Student: The target is an SH3 domain-containing protein from Actinomycetes.

Target sequence: MSADEVVAAADHEIPDRRPIQVGPGDVVEVGERDTTWPAFVFVTTPSGSGWVPERQLSDDRPRATVLRHYDTQELPVSAGEALTVTADDPESGWSWCVNAAGRAGWVPHSALRRRATT

Starting minibinder: SKPPSQFTSRELLEALEEAAREGVSFAAIRPLLLAIAEKLAQGIFMPQGWVAVKKALAELVKDPEKKKALESGAIKTYEQLAELVRELARSQ

Tutor: Every structure here, and every gain, loss or tie in binding, is computed rather than measured.

Student: The binder's loop residue I44 rests against target E32, F42 and W51. Is I44→V an improvement or a regression?

Tutor: Neither; it is predicted to perform on par, so the start remains our working design. Valine reaches the same residues and adds a backbone hydrogen bond to target W51. A slightly smaller branched side chain seems sufficient.

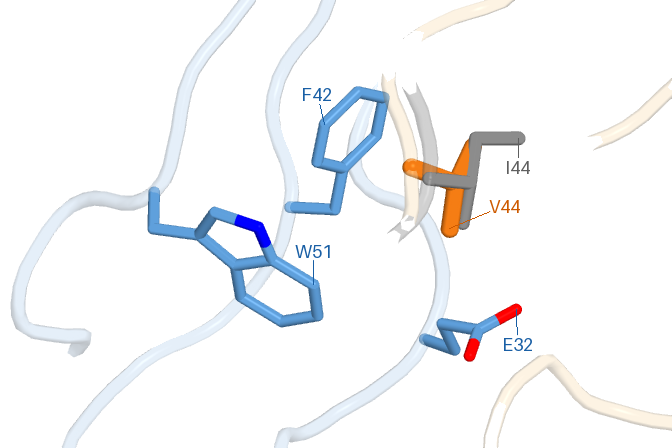
I44→V beside target E32, F42 and W51, with the old side chain gray, the new one orange and target residues blue. Only one of the repeated predictions is pictured each time, with dashes for its possible hydrogen bonds; some don't hold up in repeat predictions, and the text doesn't count them.

Student: In that binder loop, M46 lies against target D34, W37, W51 and W94. Would binding suffer with M46→L?

Tutor: Yes, predicted binding suffers. The design has no reliable placement on the target, so its contacts are unknown. Branched leucine may fit among those rings less easily than flexible methionine.

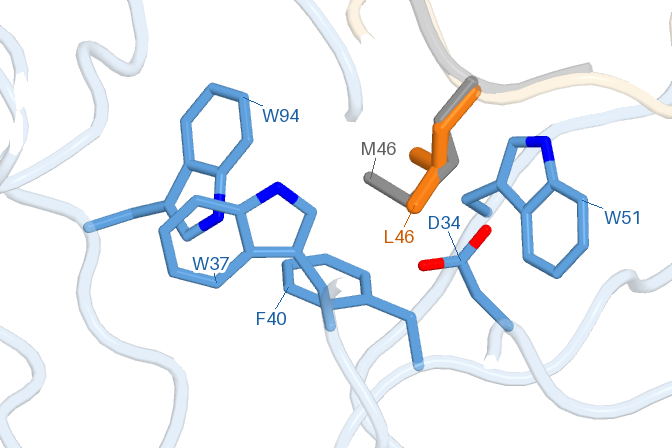
M46→L among target D34, W37, F40, W51 and W94.

Student: R10, in the binder's first helix, hydrogen-bonds to target T35 and T36. Does R10→S lose or gain affinity?

Tutor: It gains a great deal of predicted affinity and becomes the working design. Serine stays against target T35, bonding to both its side chain and its backbone. Elsewhere, binder T8 meets target E32 and binder F45 makes a backbone hydrogen bond to target W51, while binder P47 leaves target I14. A small polar residue probably lets this edge settle more snugly.

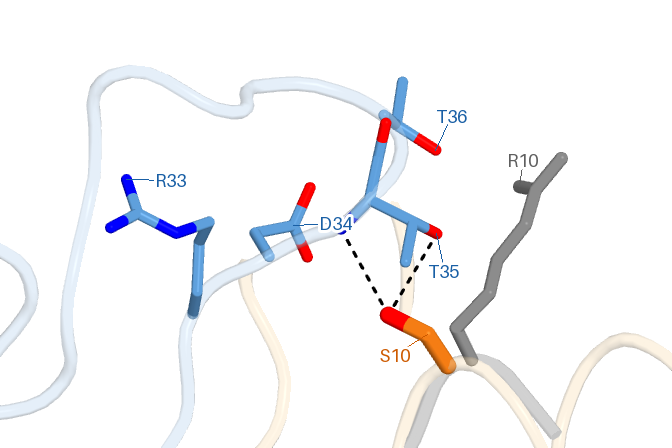
R10→S beside target R33, D34, T35 and T36.

Student: Binder M46 now touches target F40 as well as D34 and the tryptophans. Is M46→Y an improvement or a regression?

Tutor: A large predicted regression, with no dependable bound arrangement. A rigid ring with a polar tip may be hard to accommodate in this aromatic pocket.

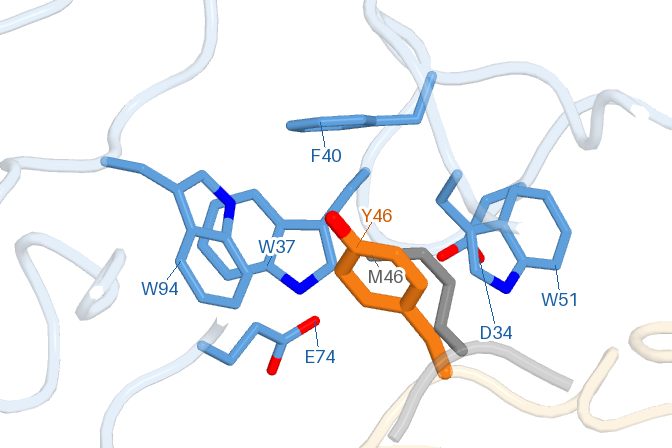
M46→Y among target D34, W37, F40, W51, E74 and W94.

Student: The binder's loop residue F7 only grazes target E32, and K68 in its fourth helix has no lasting target contact. Would F7→M together with K68→E hurt binding?

Tutor: No, modelled binding improves, and both edits join the working design. Binder S10 gains a hydrogen bond to target D34, but neither new residue steadily touches the target. The contacts offer no clear explanation, and neither edit can be credited alone.

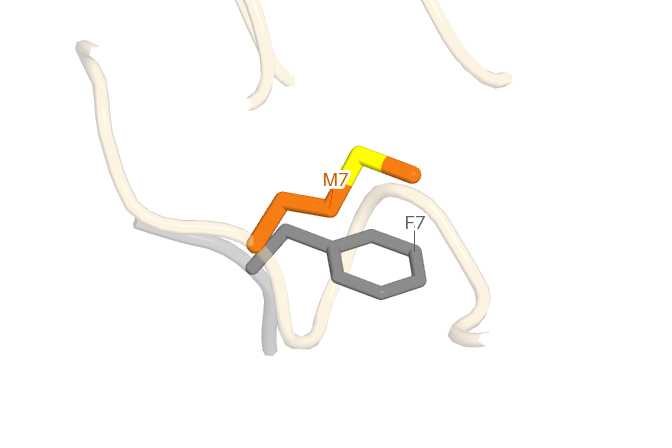
F7→M, with no target residue near enough to draw.

Student: K39, in the binder's second helix, forms a salt bridge with target E32. Does K39→H lose or gain affinity?

Tutor: It loses heavily in the prediction. Histidine hardly reaches target E32. Being shorter and mostly uncharged, it probably cannot replace lysine's charge pairing.

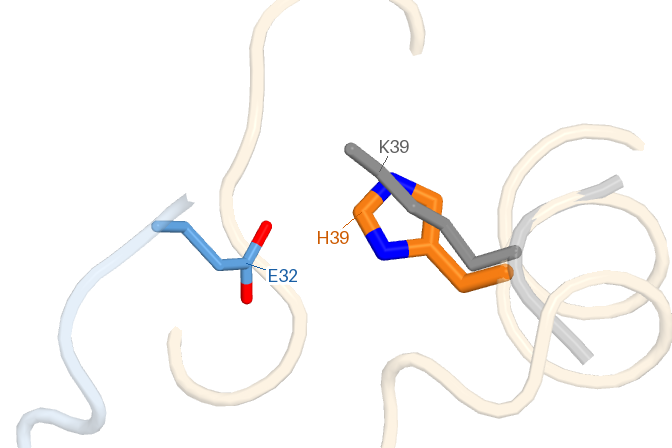
K39→H beside target E32.

Student: Binder M46 currently sits against target D34, W37, F40 and W51. Is M46→W a step forward or back?

Tutor: A long step back in predicted binding. Tryptophan keeps those neighbours, adds target W94 and hydrogen-bonds to target D34. Binder I44 and P47 gain contacts too. However, binder S10 loses its bonds to target D34 and the T35 backbone, and binder F45 loses its bond to target W51. The bulky ring may fill the pocket at the cost of shifting its surroundings.

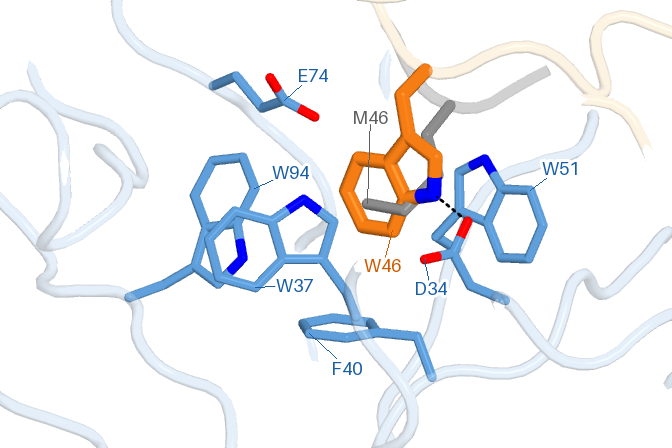
M46→W among target D34, W37, F40, W51, E74 and W94.

Student: T77, in a later binder loop, just brushes target D16. Would binding suffer with T77→R?

Tutor: Yes, it is expected to suffer. Arginine also only brushes target D16, forming no salt bridge. Binder M46 and P47 pick up target W94 and I14 respectively, while binder S10 loses its bond to target D34. These mixed changes leave the cause unclear.

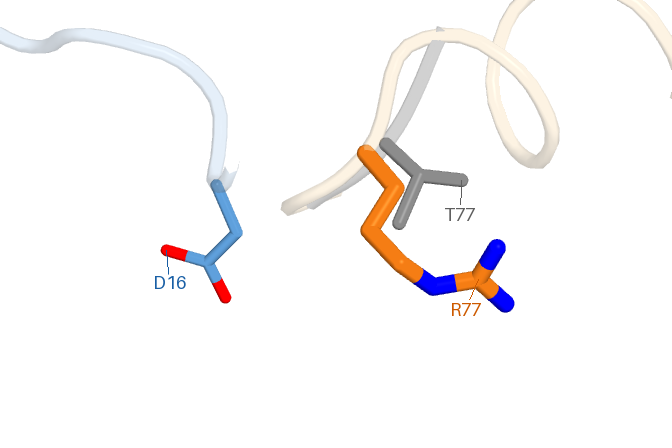
T77→R beside target D16.

Student: The binder's loop residues G43 and F45 make backbone hydrogen bonds to target R17 and W51, respectively. Does G43→W with F45→D lose or gain affinity?

Tutor: It loses a great deal of computed affinity, and no trustworthy complex emerges. Bulk in place of glycine could distort the loop, or a charge in place of phenylalanine could destabilize it; this design cannot separate the two.

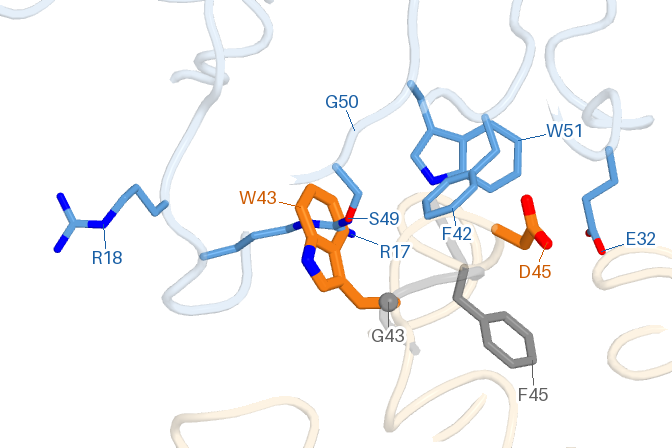
G43→W and F45→D, laid onto the earlier design's pose, near target R17, E32, F42, S49 and W51.

Student: Binder I44 still lies against target E32, F42 and W51. Is I44→F an improvement or a regression?

Tutor: A severe predicted regression, leaving the binder's placement uncertain. Since valine is tolerated, this patch seems to suit a compact aliphatic group and may lack room for a ring.

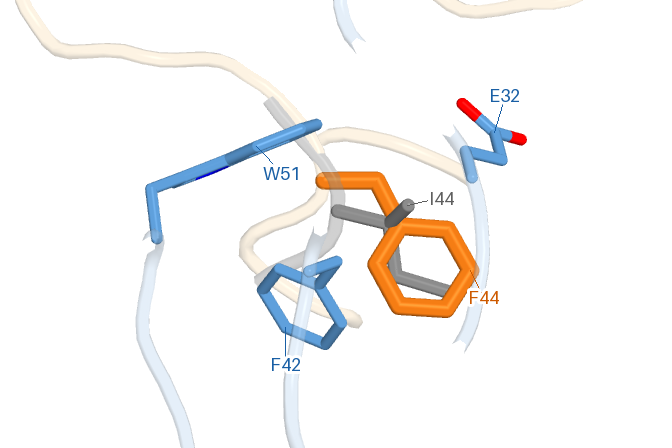
I44→F beside target E32, F42 and W51.

Student: P47, in the binder's third helix, touches target P15 and E74. Would P47→S weaken binding?

Tutor: No, predicted binding improves, and the working design takes this edit. Serine rests against target I14 and hydrogen-bonds to target E74, while binder M46 regains target W94. The likely advantage is that serine can donate a hydrogen bond to the carboxylate, which proline cannot.

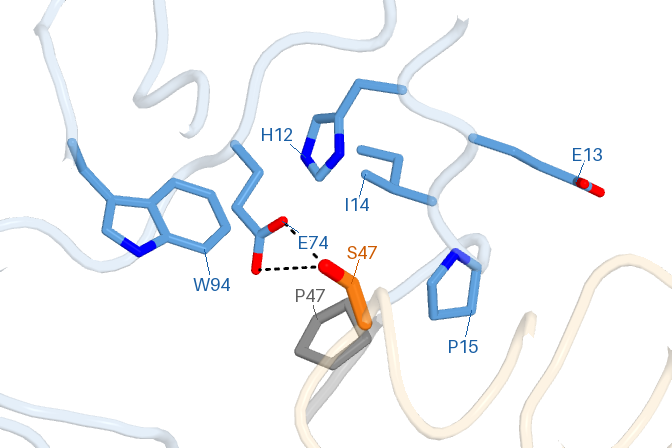
P47→S among target H12, E13, I14, P15, E74 and W94.

Student: The binder's loop residue T8 leans on target E32, and Q48 in its third helix skims target H12, W37, P108 and S110. Does T8→K with Q48→Y lose or gain affinity?

Tutor: It loses predicted affinity. Lysine stays against target E32, and tyrosine lies along target D34, T36 and W37, hydrogen-bonding to the first two. Yet binder S10 loses its bonds to target D34 and the T35 backbone, and binder I44 leaves target W51. Tyrosine may compete with serine for the same target loop, though neither edit is isolated.

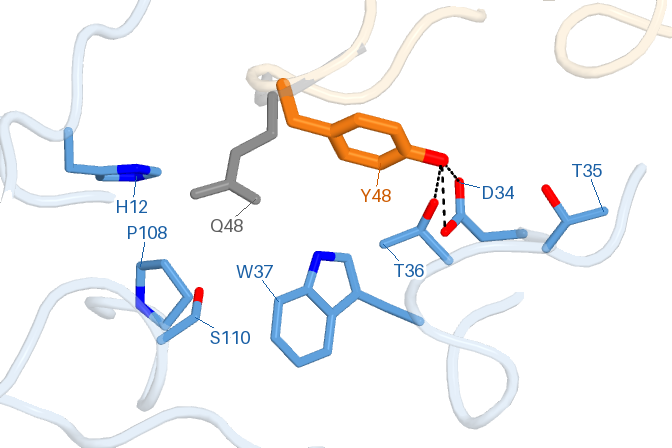
Q48→Y near target H12, D34, T35, T36, W37, P108 and S110.

Student: Binder G43 has its backbone bond to target R17, and binder I44 covers target E32, F42 and W51. Is G43→A with I44→G an improvement or a regression?

Tutor: A regression in modelled binding. Both new residues make only glancing contact, and the bond to target R17 disappears. Binder Q48 gains a hold on target W37, while binder S10 loses its bond to target D34. Removing the hydrophobic side chain or restricting the glycine's backbone could each contribute.

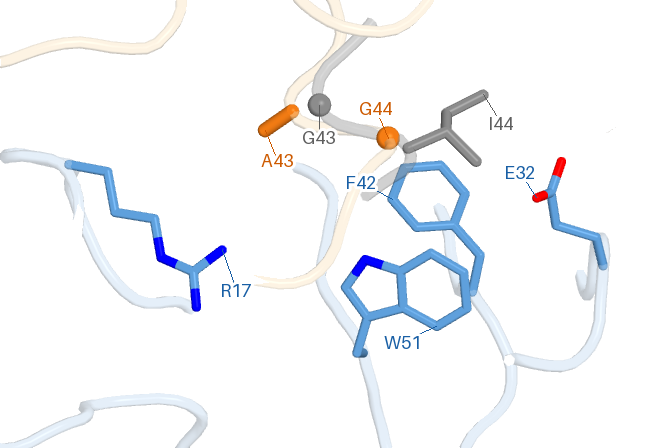
G43→A and I44→G beside target R17, E32, F42 and W51.

Student: W50, in the binder's third helix, lies over target E13 and P15. Would binding suffer with W50→Y?

Tutor: No, it is predicted to hold steady, and the working design keeps tryptophan. Tyrosine retains target P15 but gives up E13, suggesting that a ring against the proline is enough.

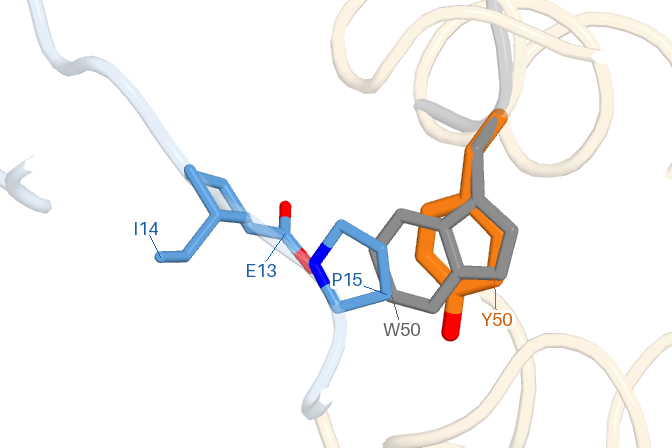
W50→Y beside target E13, I14 and P15.

Student: The binder's loop residue K76 shares a backbone-to-backbone hydrogen bond with target D16. Does K76→R lose or gain affinity?

Tutor: Neither gain nor loss is predicted, so lysine stays. Arginine preserves that bond and adds packing and a salt bridge with target D16. Such a bridge may be worth little where water competes for both charges.

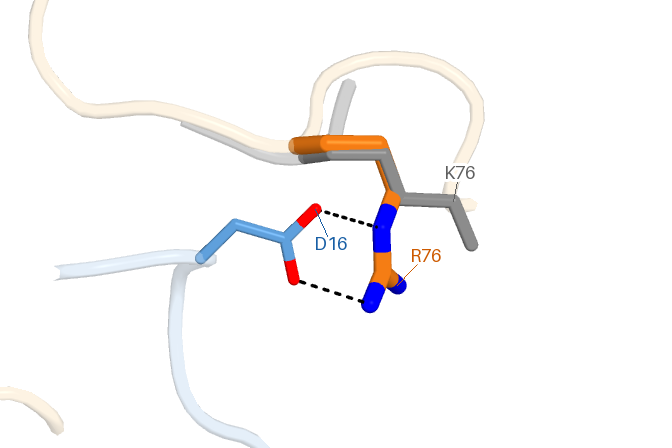
K76→R beside target D16.

Student: At that same backbone contact with target D16, is the binder edit K76→N an improvement or a regression?

Tutor: Neither; its computed binding is on par, and lysine again stays. The backbone bond persists. Binder Q48 gains contact with target W37, while binder S10 loses its bond to target D34 and its packing against T35. Position 76 probably works through its backbone, which all these residues supply.

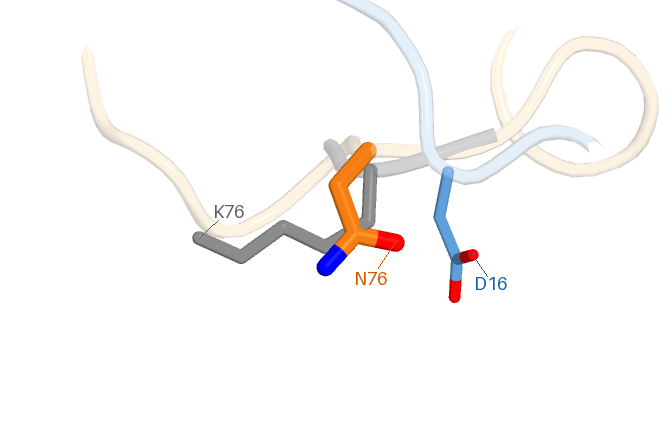
K76→N beside target D16.

Student: Binder K39 pairs with target E32, and binder F45 has its backbone bond to target W51. Would binding suffer with K39→F and F45→V together?

Tutor: Yes, predicted binding suffers badly. Both interactions give way to faint contact. Binder S10 and Y78 also lose hydrogen bonds to target D34 and R17 respectively, although binder Q48 meets target W37. Losing the salt bridge is a plausible cause, given K39→H, but valine's share is unknown.

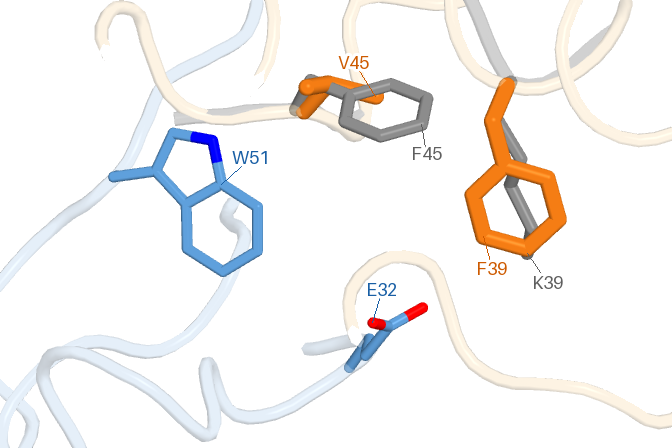
K39→F and F45→V beside target E32 and W51.

Student: Which design comes out best overall?

Tutor: The one carrying F7→M, R10→S, P47→S and K68→E. Its predicted binding is far better than the start's, and its interface is modelled with confidence.

Its sequence: SKPPSQMTSSELLEALEEAAREGVSFAAIRPLLLAIAEKLAQGIFMSQGWVAVKKALAELVKDPEKKEALESGAIKTYEQLAELVRELARSQ

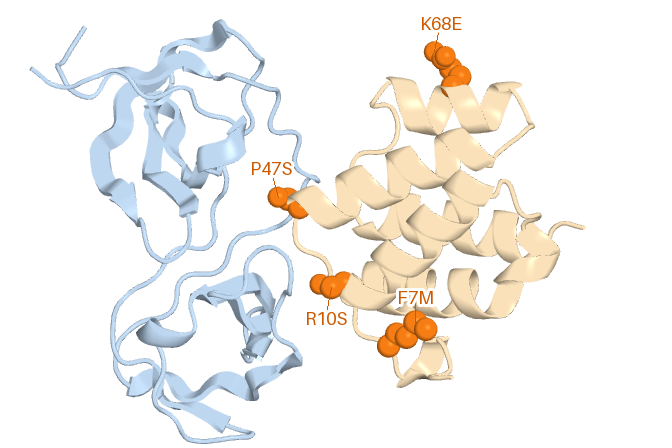
The whole final complex, with the target pale blue, the binder pale orange and side chains that differ from the start as orange spheres.

Student: What does this target want from a binder?

Tutor: The predictions favor a closely fitted binder loop against the target's aromatic surface. That means flexible methionine at 46, among target W37, F40, W51 and W94, and isoleucine or valine at 44, against target F42 and W51. Binder G43 and F45 make backbone bonds alongside and seem worth keeping, although they are only changed in paired edits.

Around that loop, the predictions favor polar partners of the appropriate length: lysine at binder 39 for target E32, serine at binder 10 for target D34 and T35, and serine at binder 47 for target E74. The best design also retains binder S9 bonded to target E32, binder V51 and K54 at target E13, and binder Y78 against target P15 and R17, though no edit probes them. Binder M7 and E68 are favored as a pair, for unclear reasons.

There is latitude at binder 50, where tyrosine matches tryptophan, and at binder 76, where lysine, arginine and asparagine fare alike. The predictions disfavor phenylalanine at binder 44, leucine or large rings at 46, a return to arginine at 10, arginine at 77, and loss of the positive charge at 39. Extra contacts from a bigger side chain are no promise of better predicted binding, especially when existing hydrogen bonds are lost in exchange.